# Mutating an antibody against a Variovorax surface protein

The target is an RT0821/Lpp0805 family surface protein from Variovorax.

Target sequence: MLTGSLAGAAPGSVAARAMDDSDRRHAASALEASPDGQASAWRNRETGDSFVFTPTRSFDQRGARCRDFRLEVTVGERPDSIGGSACRQADGAWRISG

Starting antibody Fv, numbered sequentially along each chain: VH: QVQLLESGAELARPGASVKLSCKASGYNFAGSSIQWVRQRPGQGLEWIGAIRVGLGTTRYSQKFKGKATLTADTSSSTASMQLSSLASEDSAVYYCARETSEDDYWGQGTSVTVSS VL: DIQMTQSPSSLSASLGGKVTITCKANQDIINLLAWYQHKPGKGPRLLIYYSSTLQSGISSRFSGSGSGRDYSFSISNLEPEDAATYYCLQDLKGTFTFGGGTKLEIK

The two are predicted to dock like this:
């Protein structure tokens, strides 16, 4: 499960509000298993929104596995792209750090 | 429980417009998307477009840009498609559909016949 | 523009047999491919999504596989009610494209 706020999204950005719990689980799976640079794509069947999630860099911080990522969200015909970082927690969840 | 009820058959002349409706029941319409698909006689399925109801955002196949206009009214739980500048090639059965993470739901289809 | 090429356009098979239908995309669609069944007078029915995930309530006689640009759909132990037209659908980034369809006849 990917937790935390997608900080850095512009006000009114569709990416700032697009992910539900299902989308956050997909993103966490990609952070857990996908190689750096490999895109994972899914479509939320409930909302119709499309996602392309790419881990971009892996690193350690205070003993925790961390990764940078890029997320592209398409609502309707408007893509929006944001970057972020997340670190793996002791319980196996991934938390957005910035 | 989830049902999509489409409007009745349409007869139109070339150049006219028609508006098809798809009334939803049994679920949270405002949080969903409605897809539109057609099938011309003897042809395969064609995706027309979709509307995300609560936001009003739309997506269209390139072929149907300028032909189809999708709208939704949350107070009546109705999605609508207007087809403009009708030609004989627009004679088809038109379906609305809603999908979820668990299943998909389709209307019964609306026949549109364009003849002179 | 994502294009889908579906093969064959029609086929005929015996009860209890197995058929395989293919779809090829003109670009990587990252497993965002569904398979639909369509019978005259009814709306289409979703069978498989995400390339290989069986929709709830659908028989395990239906299966899907593939990745990248190349995807396959199979029906085993054919039954009379399997006579229909089958379509693949790509849904990457919210733009959808149906394959041309495969009409299956049971002889």
């Amino acid at each position: 499960m990917l937790t935390g706020s997608l900080a850095g999204a512009a006000p009114g950005s569709v990416a700032a509000r697009a992910m539900d719990d299902s989308d956050r689980r997909h993103a966490a799976s990609a952070l857990e298993a996908s190689p750096d640079g490999q895109a994972s794509a899914w479509r939320n069947r409930e909302t119709g929104d499309s996602f392309v999630f790419t881990p971009t860099r892996s690193f350690d911080q205070r003993g925790a596995r961390c990764r940078d990522f890029r997320l592209e969200v398409t609502v309707g015909e408007r893509p929006d792209s944001i970057g972020g970082s997340a670190c793996r927690q002791a319980d196996g969840a991934w938390r957005i750090s910035g | 429980q989830v049902q999509l009820l489409e409007s009745g058959a349409e007869l139109a002349r070339p150049g006219a417009s028609v508006k098809l409706s798809c009334k939803a029941s049994g679920y949270n319409f405002a949080g969903s998307s409605i897809q539109w698909v057609r099938q011309r006689p003897g042809q395969g399925l064609e995706w027309i477009g979709a509307i995300r109801v609560g936001l009003g955002t739309t997506r269209y196949s390139q072929k149907f840009k300028g032909k189809a206009t999708l709208t939704a009214d949350t107070s009546s739980s109705t999605a609508s498609m207007q087809l403009s500048s009708l030609a004989s090639e627009d004679s088809a059965v038109y379906y609305c559909a809603r999908e979820t993470s668990e299943d998909d739901y389709w209307g019964q289809g609306t026949s549109v016949t364009v003849s002179s | 523009d994502i294009q889908m090429t579906q093969s064959p356009s029609s086929l005929s098979a015996s009860l209890g047999g197995k058929v395989t239908i293919t779809c090829k995309a003109n670009q990587d669609i990252i497993n965002l491919l569904a398979w639909y069944q369509h019978k005259p007078g009814k709306g289409p029915r979703l069978l498989i999504y995400y390339s290989s995930t069986l929709q709830s309530g659908i028989s395990s006689r239906f299966s899907g596989s593939g990745s990248g640009r190349d995807y396959s759909f199979s029906i085993s132990n054919l039954e009379p009610e399997d006579a229909a037209t089958y379509y693949c659908l790509q849904d990457l980034k919210g733009t959808f494209t149906f394959g041309g369809g495969t009409k299956l006849e049971i002889k």

All structures here are computer models, and all outcomes are predicted from them rather than measured.

## Round 1: heavy-chain R52F/S101E

Heavy-chain Arg52 salt-bridges target Asp49, and Ser101's backbone hydrogen-bonds to target Arg45. What happens with R52F/S101E?

Result: The variant greatly underperforms the starting design in silico. No reliable binding pose emerges, so contacts cannot explain why.

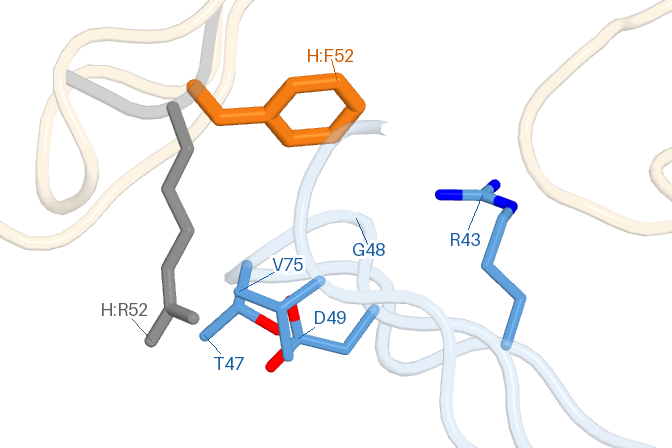
Heavy-chain R52F (old side chain gray, new orange) with target Thr47 and Asp49 (blue). These views use one predicted model apiece and draw its polar contacts as dashes; the text goes by what most predictions agree on, which may be fewer bonds.

## Round 2: heavy-chain T100S, light-chain K93R

Heavy-chain Thr100 contacts target Arg45 and Glu46, while light-chain Lys93 pairs with target Glu72. Do two conservative mutations matter?

Result: They are predicted to stabilize the complex greatly, and this becomes the current lead. Ser100 keeps the backbone bond to Arg45. Arg93 keeps the salt bridge and also touches target Val52, perhaps through its longer reach.

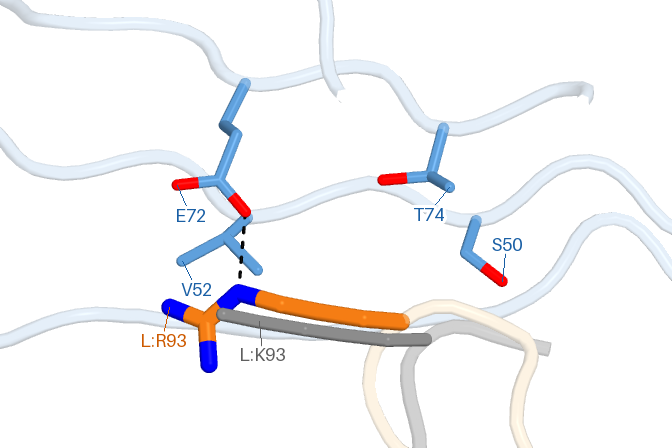
Light-chain K93R with target Val52 and Glu72.

## Round 3: heavy-chain E99T, light-chain Y50E

Heavy-chain Glu99 salt-bridges target Arg43 and Arg45; light-chain Tyr50 grazes target Ala41. What does removing one acid and adding another do?

Result: The pair outperforms the current lead in silico and is kept. Thr99 packs against and hydrogen-bonds to both arginines, while Glu50 only brushes the target. Close fit may matter more than charge here.

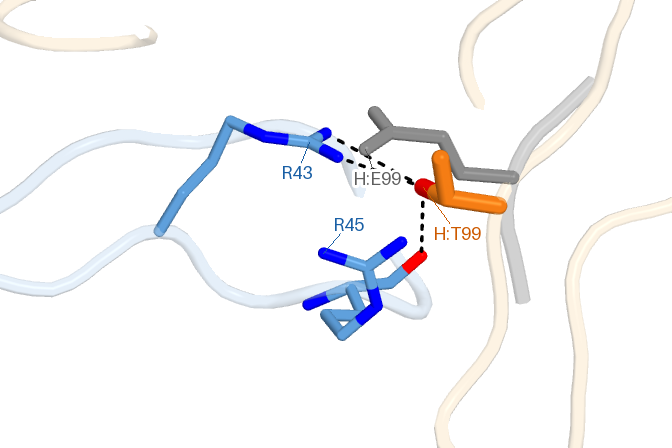
Heavy-chain E99T with target Arg43 and Arg45.

## Round 4: light-chain R93G/G94E

Light-chain Arg93 pairs with target Glu72, and Gly94's backbone bonds to target Ser50. How does R93G/G94E fare?

Result: Strong destabilization is predicted. Both interactions disappear, and Glu94 lands beside target Glu77, where like charges probably repel.

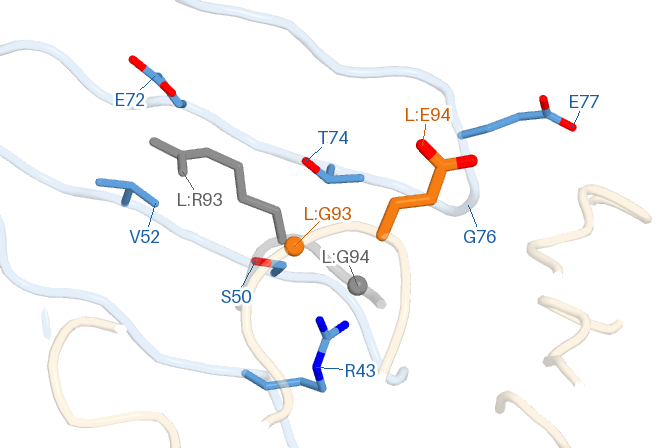
Light-chain R93G/G94E with target Ser50, Glu72 and Glu77.

## Round 5: heavy-chain R59H, light-chain G94T

Heavy-chain Arg59 lies along target Val75 to Glu77. What if it becomes histidine while light-chain Gly94, the partner of target Ser50, becomes threonine?

Result: This design underperforms in silico. His59 still contacts the loop, but Thr94 trades the Ser50 bond for packing against target Thr74. That bond may need glycine's flexibility.

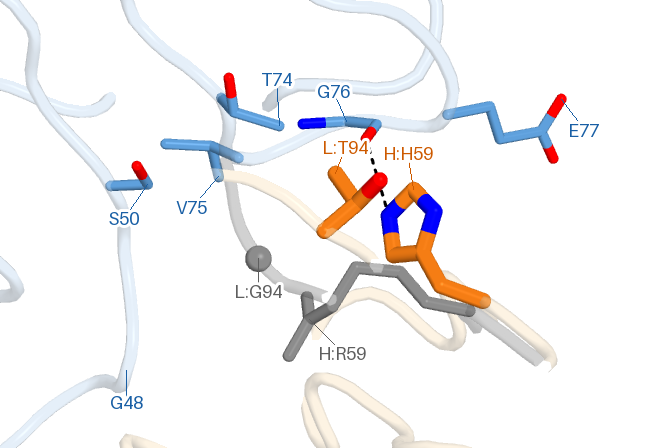
Heavy-chain R59H and light-chain G94T with target Ser50, Thr74, Gly76 and Glu77.

## Round 6: heavy-chain R52Y, light-chain I30L/L32V

Heavy-chain Arg52 holds target Thr47 and Asp49, while light-chain Ile30 and Leu32 cover target Ala39 to Trp42. What follows from replacing all three?

Result: The trio is predicted to stabilize the complex and joins the current lead. Tyr52 hydrogen-bonds to target Gly48's backbone and rests on target Val75 and Gly76; Leu30 and Val32 retain target Ala41. Tyrosine's ring and hydroxyl may repay the lost Asp49 salt bridge, though its contribution is not isolated.

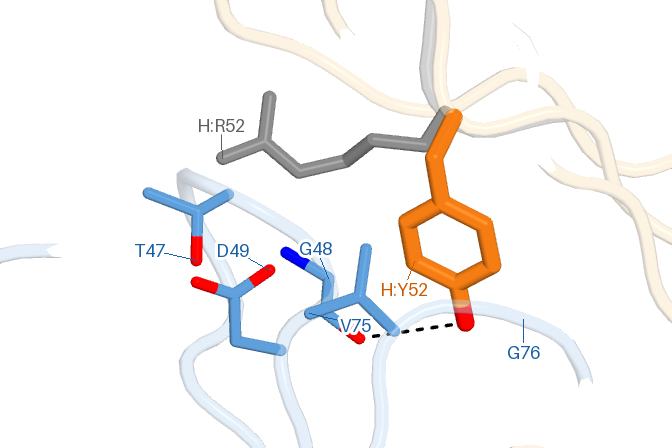
Heavy-chain R52Y with target Gly48, Asp49, Val75 and Gly76.

## Round 7: heavy-chain G31L/R98Y/S101T

Target Glu46 is grazed by heavy-chain Gly31, salt-bridged by Arg98 and hydrogen-bonded by Ser101. How does this cluster take G31L/R98Y/S101T?

Result: In silico, it underperforms the current lead. Leu31 and Thr101 behave like their predecessors, but Tyr98 offers only a hydrogen bond, making the lost charge pair the likely cost.

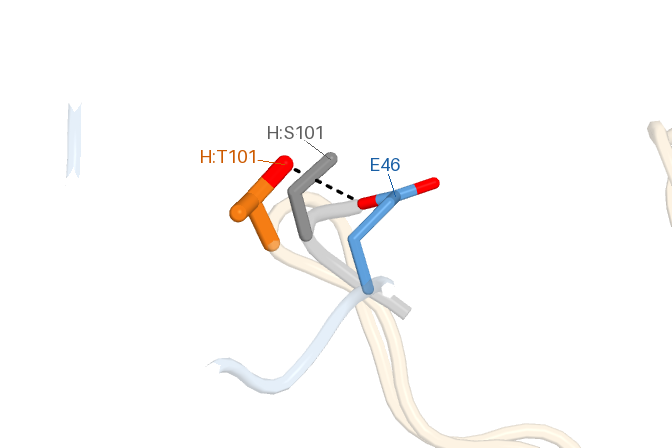
Heavy-chain S101T with target Glu46.

## Round 8: heavy-chain T57P/T58V, light-chain L30G

Heavy-chain Thr57 and Thr58 bond to the target backbone at Val75 and Glu77; light-chain Leu30 touches target Ala41. What do proline, valine and glycine bring?

Result: They are predicted to destabilize the complex severely. There is no dependable pose to inspect, though proline might distort the binder's loop.

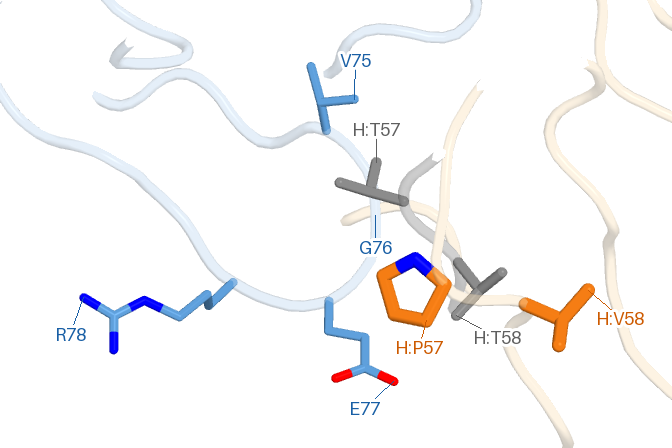
Heavy-chain T57P/T58V with target Val75 to Arg78.

## Round 9: heavy-chain L55W/D104Y

Heavy-chain Leu55 rests against target Arg17 and Val75, and Asp104 pairs with target Arg45. What if both turn aromatic?

Result: The variant underperforms by a wide margin in silico. Trp55 reaches target Val14, Tyr104 finds no lasting partner, and the antibody shifts. Added bulk, the missing salt bridge or both could be responsible.

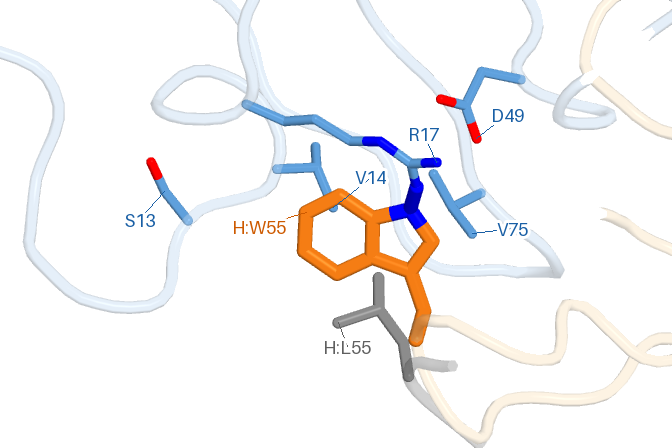
Heavy-chain L55W with target Val14, Arg17 and Val75.

## Round 10: heavy-chain S100G, light-chain Y49N

Heavy-chain Ser100 meets target Arg45 backbone to backbone, and light-chain Tyr49 leans on the same arginine. What does shrinking both do?

Result: Predicted stability is about unchanged, and the current lead stays. Asn49 scarcely reaches Arg45, while Gly100 still bonds to it, suggesting that neither old side chain is essential.

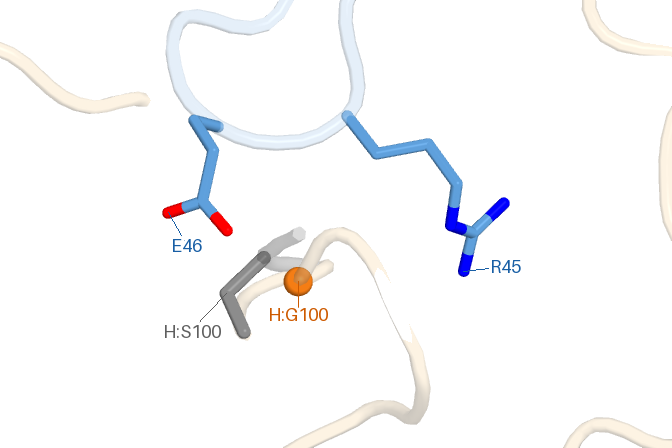
Heavy-chain S100G with target Arg45 and Glu46.

## Round 11: heavy-chain T58H, light-chain Y49W

Heavy-chain Thr58 bonds to target Glu77, and light-chain Tyr49 touches target Arg45. What about enlarging these two?

Result: The design roughly ties in silico and is not adopted. His58 keeps the bond, presumably because it involves only backbone atoms, and Trp49 packs as tyrosine does.

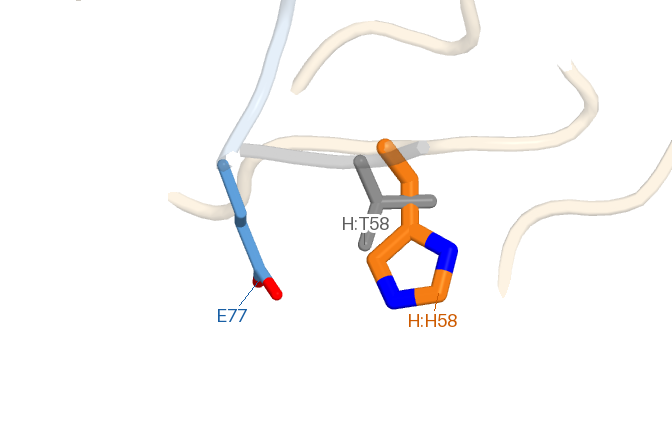
Heavy-chain T58H with target Glu77.

## Round 12: heavy-chain T99E/D104E, light-chain Q55E

Heavy-chain Thr99 contacts target Arg43 and Arg45, Asp104 pairs with the latter, and light-chain Gln55 has no consistent partner. How do three glutamates fare?

Result: They are predicted to destabilize the complex. Glu99 and Glu55 form salt bridges, but Glu104 nearly loses Arg45 and some backbone bonds elsewhere vanish. Crowded acids may disturb the fit.

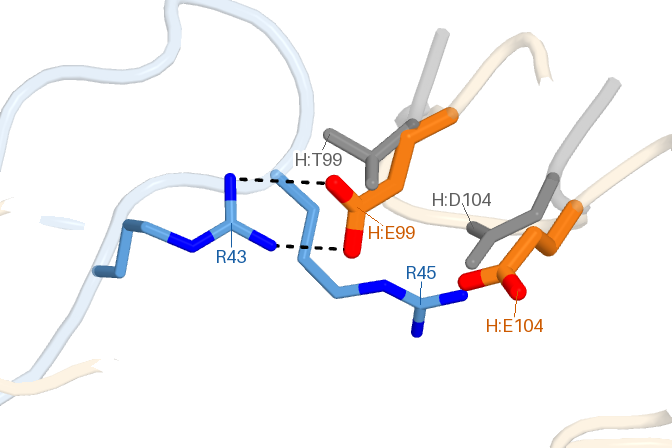
Heavy-chain T99E/D104E with target Arg43 and Arg45.

## Round 13: heavy-chain S33G, light-chain F96G

Heavy-chain Ser33 skims target Arg43, Thr47 and Gly48, while light-chain Phe96 presses against that arginine. What if both become glycine?

Result: The pair heavily underperforms in silico. Gly33 only grazes the target, and Gly96 loses touch with it, probably leaving a gap beside Arg43.

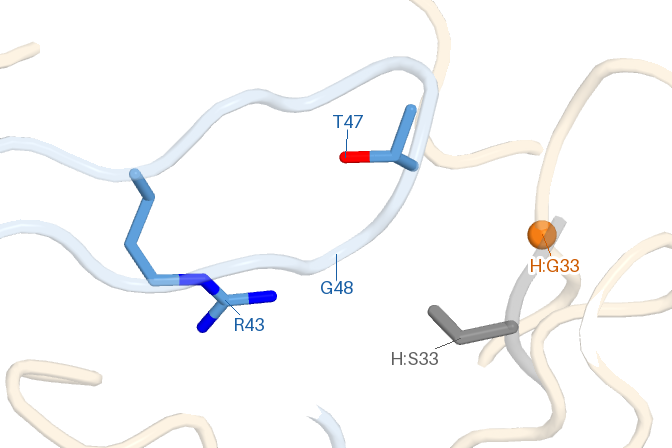
Heavy-chain S33G with target Arg43, Thr47 and Gly48.

## Round 14: heavy-chain S32G/S100T, light-chain R93H

Heavy-chain Ser32 brushes target Glu46, Ser100 bonds to target Arg45, and light-chain Arg93 engages target Val52 and Glu72. What does this combination do?

Result: A large destabilization is predicted. All three new residues make only glancing contact, so the lost backbone bond and salt bridge are plausible causes.

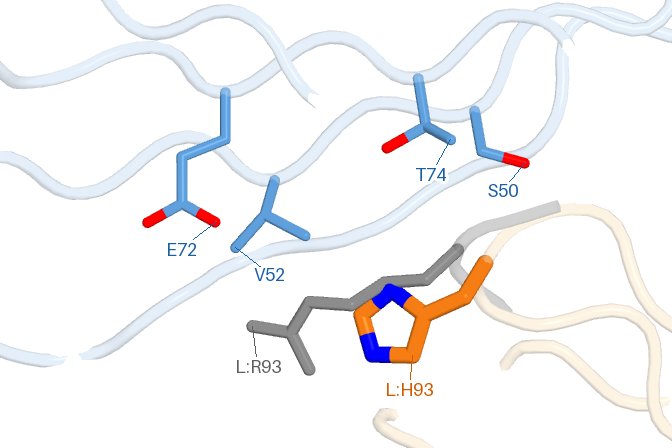
Light-chain R93H with target Val52 and Glu72.

## Round 15: heavy-chain R59S/S100E

Heavy-chain Arg59 and Ser100 bond to the target backbone at Gly76 and Arg45, respectively. Where does R59S/S100E take the design?

Result: It underperforms sharply in silico. Both bonds give way to packing, with Glu100 against target Glu46 to Gly48. The pose moves and heavy-chain Arg98 loses its salt bridge, perhaps because the new acid intrudes.

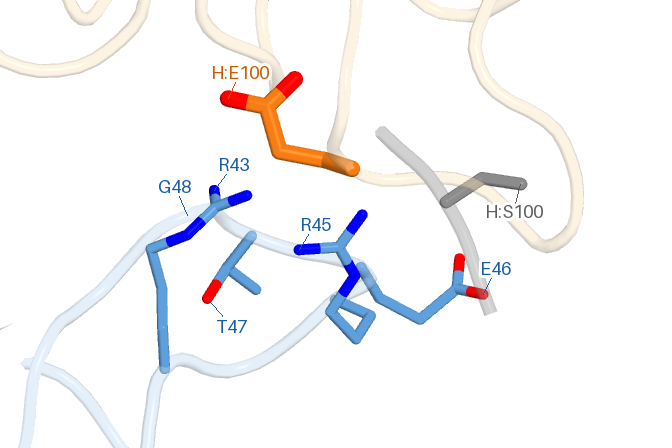
Heavy-chain S100E with target Arg45 to Gly48.

## Round 16: heavy-chain S100K/D104I

Heavy-chain Ser100 and Asp104 both hold target Arg45. How do lysine and isoleucine compare?

Result: They are predicted to destabilize the complex markedly. Lys100 lies against target Glu46 and Ile104 hardly meets Arg45. Losing both polar links to that arginine is the likely reason.

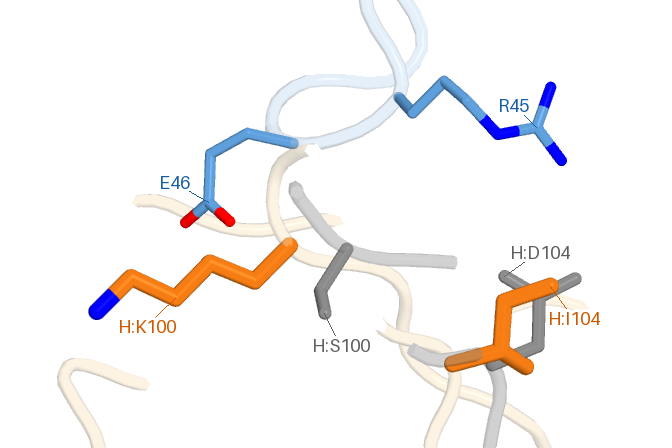
Heavy-chain S100K/D104I with target Arg45 and Glu46.

## What this target wants

The best design comes from round 6 and greatly outperforms the start in silico. It carries heavy-chain R52Y/E99T/T100S and light-chain I30L/L32V/Y50E/K93R.

Final sequence: VH: QVQLLESGAELARPGASVKLSCKASGYNFAGSSIQWVRQRPGQGLEWIGAIYVGLGTTRYSQKFKGKATLTADTSSSTASMQLSSLASEDSAVYYCARTSSEDDYWGQGTSVTVSS VL: DIQMTQSPSSLSASLGGKVTITCKANQDILNVLAWYQHKPGKGPRLLIYESSTLQSGISSRFSGSGSGRDYSFSISNLEPEDAATYYCLQDLRGTFTFGGGTKLEIK

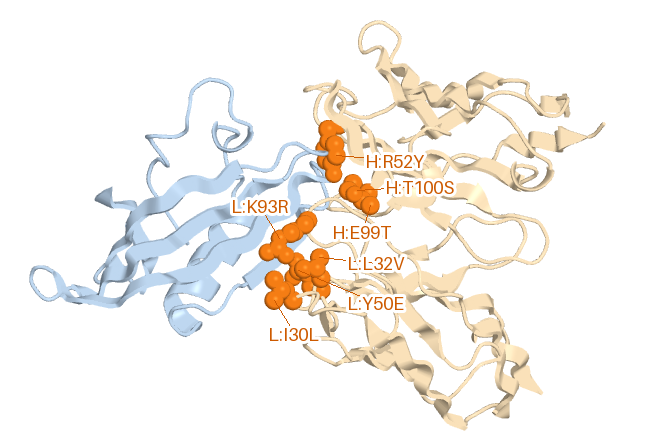
The final complex, with the target pale blue, the binder pale orange and mutated side chains as orange spheres.

Because mutations come in groups, individual preferences are inferences. Around target Arg43, Arg45 and Glu46, the predictions favor heavy-chain Arg98 and Asp104 as charge partners, compact Thr99, and serine or glycine at 100, supported by light-chain Asp91 and aromatic Phe96.

Along target Val75 to Glu77, they favor packing from heavy-chain Tyr52 and Leu55, and hydrogen bonds from Thr57 and Arg59. Target Glu72 and Ser50 appear best served by light-chain Arg93 and Gly94. Heavy-chain 58 and light-chain 49 tolerate the substitutions tried.

The predictions disfavor enlarging heavy-chain 100 or light-chain 94, cutting contact side chains down to glycine, placing acids beside target glutamates, and crowding the target's arginines with extra acids.